# Designing an antibody against a DUF721 protein

The target is a DUF721 domain-containing protein from Candidatus Falkowbacteria, or possibly one domain of it. Its site is largely helical and mixes hydrophobic and charged side chains.

Target sequence: MFTPIKNILISNVKSSGFSRQVDAAQAIEFFDKVIVEIFGSNVREKAKALYFKNQSLTIACLSSVFIQEMYLRRSKIIREINKKLGGEVVKSLKFRI

Starting antibody Fv: VH: QVQLVESGGGVVQPGRSLRLSCAASGFTFSDAHMHWVRQAPGKGLEWVAIIESDGGDKYYADSVKGRFTISRDNSKNTLHLQMNSLRAEDTAIYYCARQPEFKLEEGGLSGMDVWGQGTTVTVSS VL: QSVLTQPPSVSEAPRQRVTISCSGSSSIFRNYLINWYQQFPGKAPKLLIYYDNRRPSGVSDRFSGSKSGTSASLAISGLQSEDEAYYYCAALDISLSQWVFGGGTKLTVL

Modelled complex:
């Protein structure tokens, strides 16, 4: 019987180092899913999460239009990523071109 | 036909409250952010508040923070502005305005692209 | 005392070109995306330009927007008497999540 991998990573991980690494990788992946849900699938080619450091997710955007539109929705983006992560992992977003 | 119709304006004394409504039709209301913008007699436009398309985040101009509350009911296609502790300087025509949620496939239209005709609020003793 | 500064009025002859400016006092202005609105007396505003230079469907190509440095401009070519109105620039202040309007410019067609 196989436990879903999410349950394994959340319930069985006992090292804070493993938890932080998993959360960072998932935060990046969940950002991509969340912006598709909010803005539509074509946005995937216009913005990309680069890395997660110090509770902040850094995102590259193709133009200031995408920075503005994502910044407007930043609180929702953070809430939806954290909802998928099951905790208050991401605290802020940083946008760059 | 996309349409926004404001209601609930009137004459009230300072310190009193008033609730404005905006009825939306002709578009998917939950696909748009909504604004209130006001214009005092003989003056320019002043932005008042925004509420996101799903009712999540709300932002206010400093002049109304703590006194005004923006809200929406997506099941009824209505936007509201609860105005408490009204002051003479709140006297204005109040417009609701639509900002479509950003959609790249549709050219990325943004801005307050549809406005109502406004409802007048007069605060005087 | 708007963050966005516009001249109170401009005027020009019919069929000519006029430019209405919108400026900010800080380097933050370079990151603003400027919208323009037209308002006739007694009427609701109408969106003319968004994201600095894009026109919504149904807006004449006589209207154009541009932005450079700390100044943005609305240009109107082939002026007509029906262009007499107030014109407002607007932008989102990203750091506050607050929208701001310029003070407005009255256009008179002589």
């Amino acid at each position: 019987m196989f436990t879903p991998i999410k349950n394994i990573l959340i319930s069985n991980v006992k090292s804070s180092g493993f938890s932080r690494q998993v959360d960072a990788a998932q935060a990046i992946e969940f950002f991509d899913k969340v912006i598709v849900e909010i803005f539509g699938s074509n946005v995937r080619e216009k913005a990309k999460a680069l890395y997660f450091k110090n509770q902040s997710l850094t995102i590259a955007c193709l133009s200031s239009v995408f920075i503005q539109e994502m910044y407007l929705r930043r609180s929702k983006i953070i809430r939806e990523i954290n909802k998928k992560l099951g905790g208050e992992v991401v605290k802020s977003l940083k946008f760059r071109i | 036909q996309v349409q926004l119709v404001e209601s609930g304006g009137g004459v009230v004394q300072p310190g009193r409250s008033l609730r404005l409504s905006c009825a939306a039709s002709g578009f998917t209301f939950s696909d748009a952010h909504m604004h209130w913008v006001r214009q005092a007699p003989g003056k320019g436009l002043e932005w008042v508040a925004i509420i996101e398309s799903d009712g999540g985040d709300k932002y206010y101009a400093d002049s109304v923070k703590g006194r005004f509350t923006i809200s929406r009911d997506n099941s009824k296609n209505t936007l509201h502005l609860q105005m408490n502790s009204l002051r003479a300087e709140d006297t204005a025509i109040y417009y609701c305005a639509r900002q479509p949620e950003f959609k790249l496939e549709e050219g990325g239209l943004s801005g307050m692209d549809v406005w109502g005709q406004g409802t007048t609020v007069t605060v005087s003793s | 005392q708007s963050v966005l500064t516009q001249p109170p009025s401009v005027s020009e002859a019919p069929r000519q070109r006029v430019t209405i400016s919108c400026s900010g006092s800080s380097s933050i202005f370079r990151n603003y995306l400027i919208n323009w609105y037209q308002q006739f007396p007694g009427k609701a505003p109408k969106l003319l330009i968004y994201y600095d230079n894009r026109r919504p469907s149904g807006v004449s190509d006589r209207f154009s927007g541009s932005k450079s440095g700390t100044s943005a401009s609305l240009a109107i070519s082939g002026l007509q008497s029906e262009d007499e109105a107030y014109y407002y620039c607007a932008a989102l202040d990203i750091s506050l999540s607050q929208w701001v309007f310029g003070g407005g410019t009255k256009l008179t067609v002589l």

Numbering runs sequentially along each chain. All structures and binding changes come from a computational model, and none is measured. Each mutant is compared with the template, the best design so far.

## Two ends of the site

Problem: Briefly, what do heavy-chain H33V and light-chain L33N together do to predicted binding?

Solution: They impair it. In the template, heavy-chain H33 rests against target R73, and light-chain L33 against target S64, V65 and Q68. The mutant has no reliable placement, so its contacts are unknown and neither edit can be singled out.

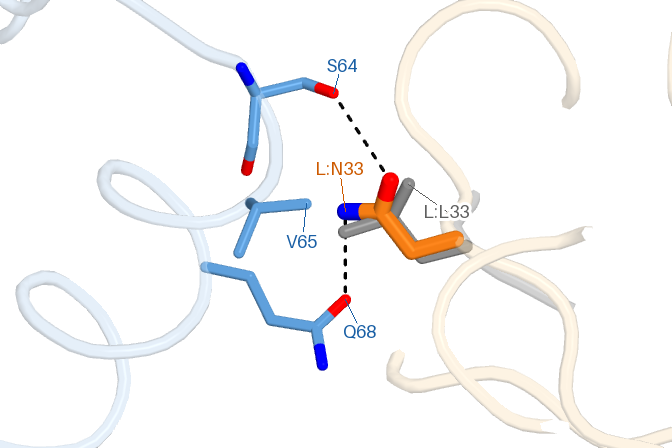
Light-chain L33N beside target S64, V65 and Q68, with the old side chain gray, the new one orange and target residues blue. Only one of the repeated predictions is pictured each time, with dashes for its possible hydrogen bonds; the text follows the consensus of the predictions, so the two can differ.

Problem: Is the heavy-chain L104V mutant predicted to bind less well than the template?

Solution: Yes, weaker binding is predicted. This CDR-H3 leucine lies against target N42, K46 and F66. Valine is shorter, but the model cannot dock the mutant with confidence, leaving the cause open.

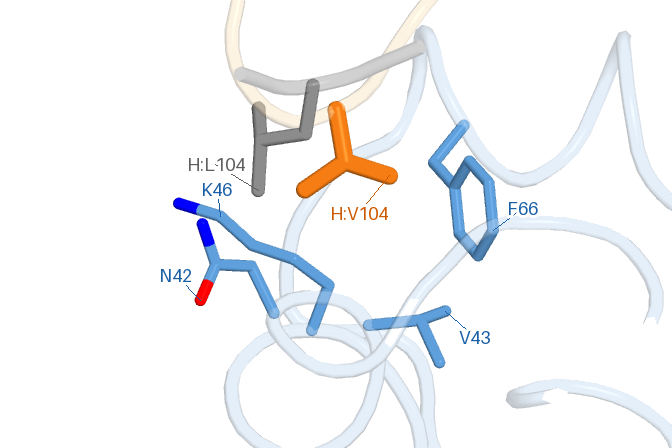
Heavy-chain L104V with target N42, V43, K46 and F66.

## Around target L72 to K76

Problem: In the model, does light-chain S97N tighten or loosen the complex?

Solution: It tightens the modelled complex. Serine in CDR-L3 hydrogen-bonds to target R74. Asparagine keeps that bond and adds one to the target L72 backbone, plausibly because its amide reaches farther and both donates and accepts. This mutant becomes the template.

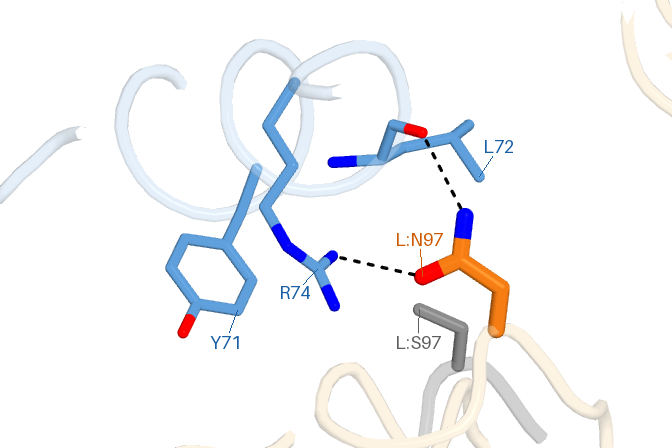
Light-chain S97N with target Y71, L72 and R74.

Problem: Briefly, how does heavy-chain Q99H affect predicted binding?

Solution: It improves it, and the edit is kept. Both glutamine and histidine only graze target L72, and some packing elsewhere disappears, so the contacts do not explain the gain.

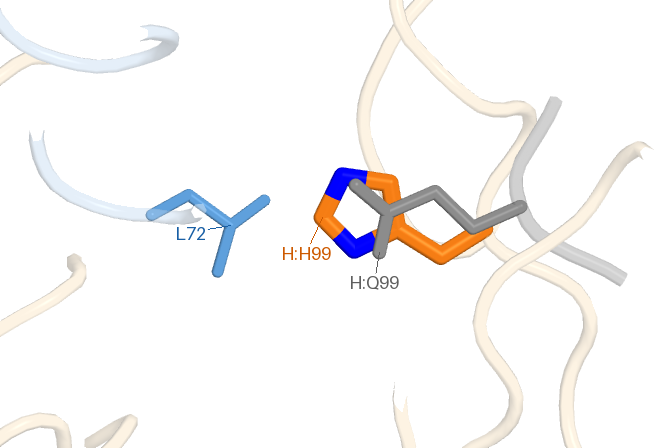
Heavy-chain Q99H near target L72.

Problem: Should heavy-chain D54A be expected to bind less well than the template?

Solution: Yes, weaker binding is expected. The CDR-H2 aspartate forms salt bridges with target R73 and K76, whereas alanine holds no lasting contact. Heavy-chain E52 and D57 also lose their bridges to target R73 and R79, suggesting that these acids work as a network.

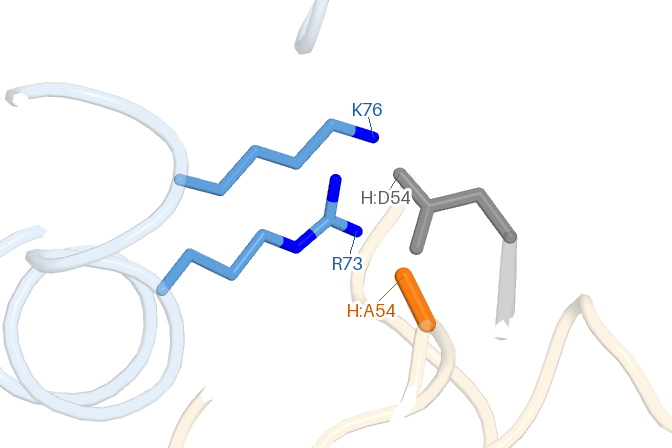
Heavy-chain D54A with target R73 and K76.

Problem: Does light-chain N97D tighten or loosen the modelled complex?

Solution: Neither; it is about the same, and asparagine stays. Aspartate turns the hydrogen bond with target R74 into a salt bridge, and also packs with and hydrogen-bonds to target Y71. Heavy-chain D54 meanwhile loses its bridge to target R73, which may offset the gain.

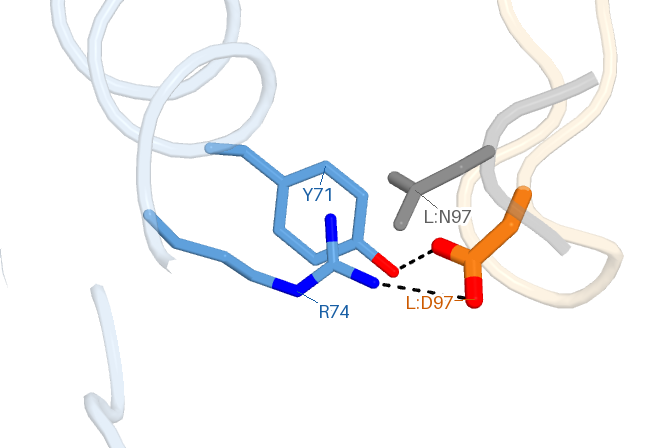
Light-chain N97D with target Y71 and R74.

## The light-chain face and its neighbours

Problem: Briefly, what does light-chain L33Y do to predicted binding?

Solution: It impairs it. Leucine in CDR-L1 nestles against target S64, V65 and Q68. Tyrosine preserves a backbone hydrogen bond to Q68 but no longer packs against it, so a large flat ring probably fits this spot less well.

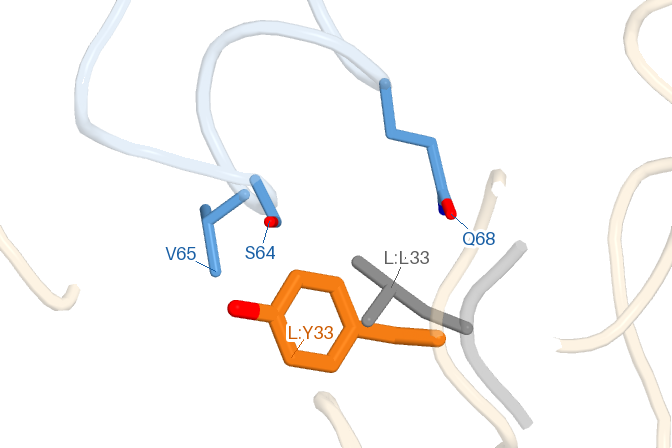
Light-chain L33Y with target S64, V65 and Q68.

Problem: Is weaker binding predicted for light-chain I94D combined with N97Y?

Solution: Yes, weaker binding is predicted. Like isoleucine, D94 touches target Y71 and bonds to target R74 through its backbone. Y97 keeps the R74 hydrogen bond, adding packing on Y71 and R74 and a bond to the target S75 backbone. These contacts do not explain the decline. Placing a charge against an aromatic ring may be costly, but the edits are not separated.

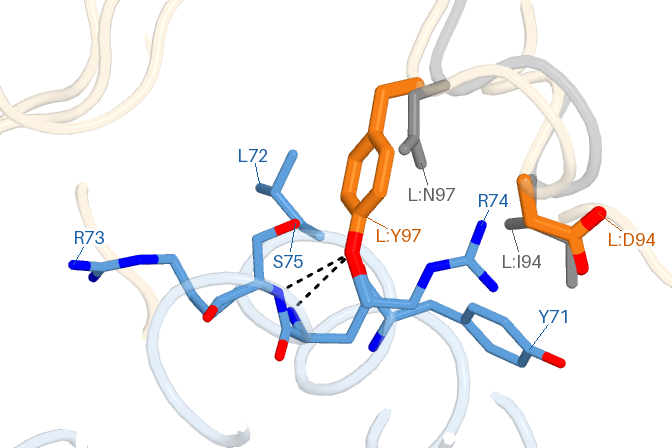
Light-chain N97Y and I94D with target Y71, L72, R73, R74 and S75.

Problem: In the model, do heavy-chain H33Y and light-chain Y51F together tighten or loosen the complex?

Solution: They loosen the modelled complex. Light-chain F51 still packs with target V65 but lacks the hydroxyl that bonded to target E69. Heavy-chain Y33 leans on target L72 and hydrogen-bonds to target R73, where histidine simply packed, while heavy-chain E52 and D54 lose their R73 salt bridges. Either edit could be responsible.

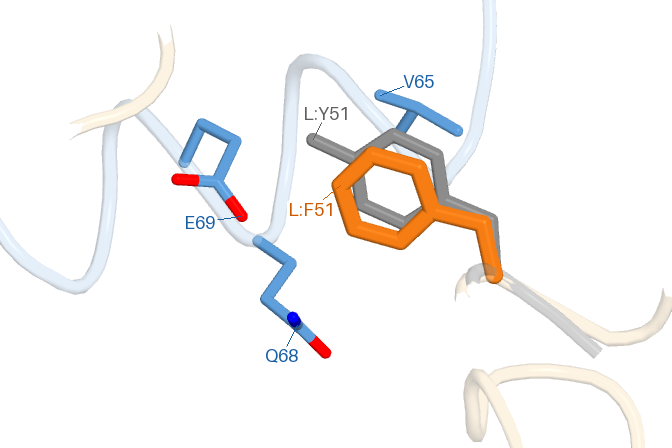
Light-chain Y51F with target V65, Q68 and E69.

## The heavy-chain loops and the rim

Problem: Briefly, what does heavy-chain L104V do to predicted binding on the current template?

Solution: It improves it, and is kept. Valine gives up leucine's contact with target F66, retains target N42, V43 and K46, and gains a backbone-to-backbone hydrogen bond with target F39. Neighbouring heavy-chain K103 now meets F39 too. The same edit fared worse before light-chain S97N and heavy-chain Q99H were present, so its value appears to depend on the background.

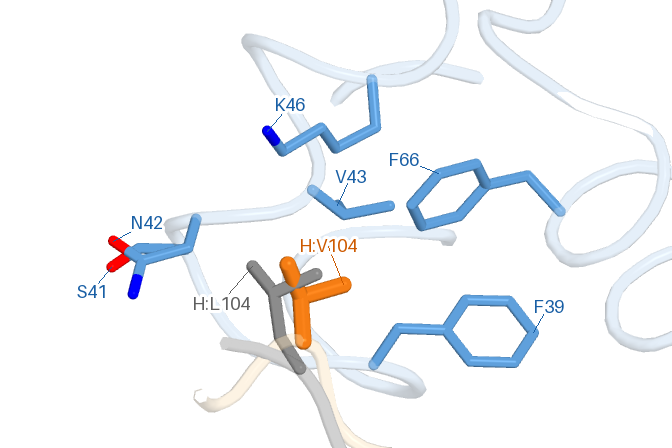
Heavy-chain L104V with target F39, S41, N42, V43, K46 and F66.

Problem: Is heavy-chain E52S expected to bind less well than the template?

Solution: Yes, weaker binding is expected. Glutamate packs against target R73 and pairs with its charge, while serine merely brushes target L72. The antibody shifts, and heavy-chain D54 and D57 lose their bridges to target K76 and R79. E52 seems to anchor the loop.

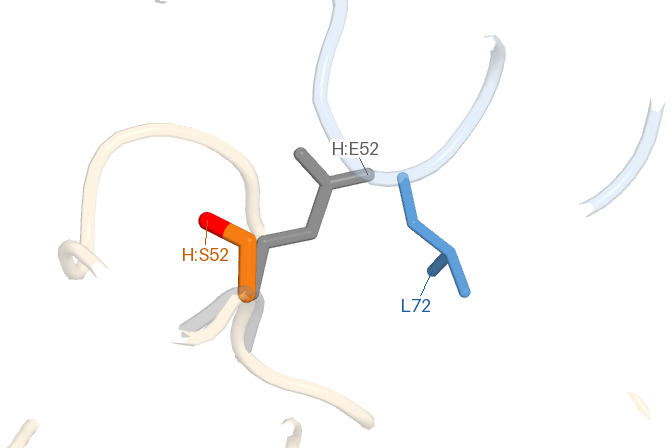
Heavy-chain E52S near target L72, with the old binder overlaid on the new pose.

Problem: Does light-chain Y32R tighten or loosen the modelled complex?

Solution: Neither; it is essentially unchanged, and tyrosine stays. Tyrosine has no stable contact and arginine only skims target Q68, as fits a position on the rim.

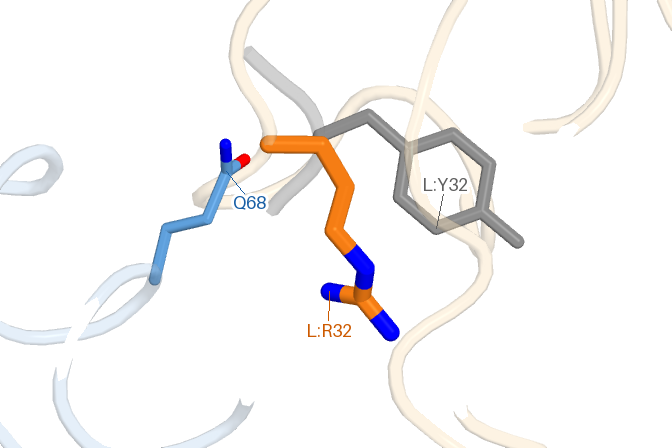
Light-chain Y32R near target Q68.

Problem: Briefly, how does heavy-chain S53G affect predicted binding?

Solution: It impairs it. Serine's faint contact with target R73 disappears, as does the backbone bond from light-chain I94 to target R74. Glycine may make the loop between heavy-chain E52 and D54 too flexible.

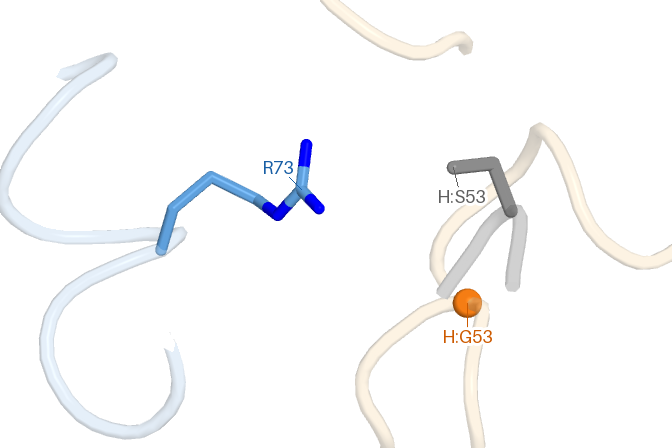
Heavy-chain S53G near target R73.

Problem: Is the heavy-chain S110G mutant predicted to bind less well than the template?

Solution: No; better binding is predicted, and the edit is kept. Serine's hydrogen bond to target E69 goes, and glycine hardly reaches target Q68 and E69. However, heavy-chain V104 now packs against target F39, so the extra room or flexibility may help CDR-H3 settle.

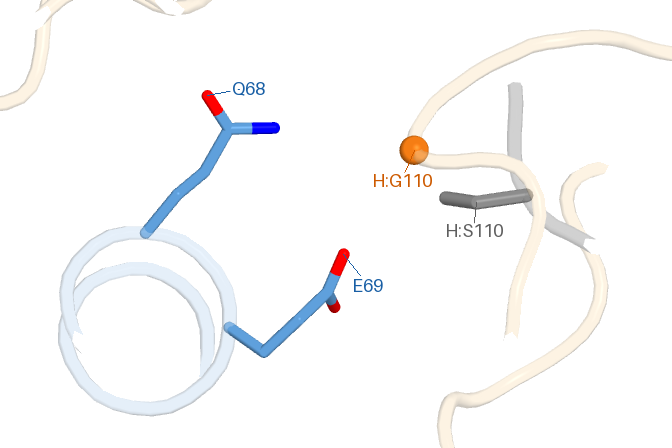
Heavy-chain S110G near target Q68 and E69.

Problem: In the model, do heavy-chain G56R and light-chain I94Y together tighten or loosen the complex?

Solution: They tighten the modelled complex, and both are kept. Light-chain Y94 extends isoleucine's packing on target Y71 to target I67 and Q68, retaining the backbone bond to target R74. Heavy-chain R56 lies against target R79 despite their like charges, where glycine had no steady contact. Broader aromatic packing is a plausible reason, but neither edit is tested alone.

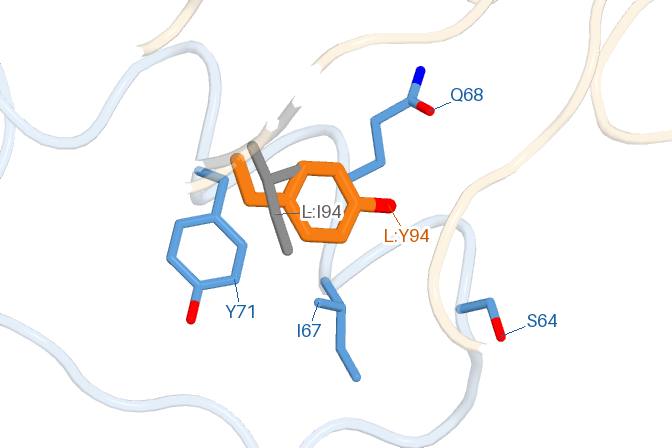
Light-chain I94Y with target S64, I67, Q68 and Y71.

## The whole interface

That last mutant is the best overall, with a confidently modelled interface and far better predicted binding than the start. It carries heavy-chain G56R, Q99H, L104V and S110G, and light-chain I94Y and S97N.

Final design: VH: QVQLVESGGGVVQPGRSLRLSCAASGFTFSDAHMHWVRQAPGKGLEWVAIIESDGRDKYYADSVKGRFTISRDNSKNTLHLQMNSLRAEDTAIYYCARHPEFKVEEGGLGGMDVWGQGTTVTVSS VL: QSVLTQPPSVSEAPRQRVTISCSGSSSIFRNYLINWYQQFPGKAPKLLIYYDNRRPSGVSDRFSGSKSGTSASLAISGLQSEDEAYYYCAALDYSLNQWVFGGGTKLTVL

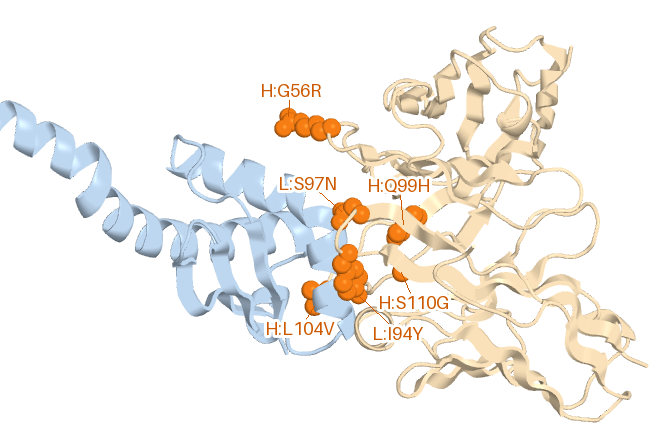
The final complex, with the target pale blue, the binder pale orange and side chains that differ from the start as orange spheres.

The predictions favor acids at heavy-chain 52, 54 and 57 facing target R73, K76 and R79. In CDR-H3, they favor glycine at 110 and, in this background, valine at 104, which joins F102 against target F39. Histidine at heavy-chain 99 is favored for unclear reasons.

On the light chain, they favor leucine at 33 against target V65 and Q68, and asparagine or aspartate at 97 toward target R74. Tyrosine at 94 over target I67 to Y71, and the Y51 hydroxyl toward target E69, have support only from paired edits.

They argue against removing the charge at heavy-chain 52 or 54, glycine at heavy-chain 53, and tyrosine at light-chain 33.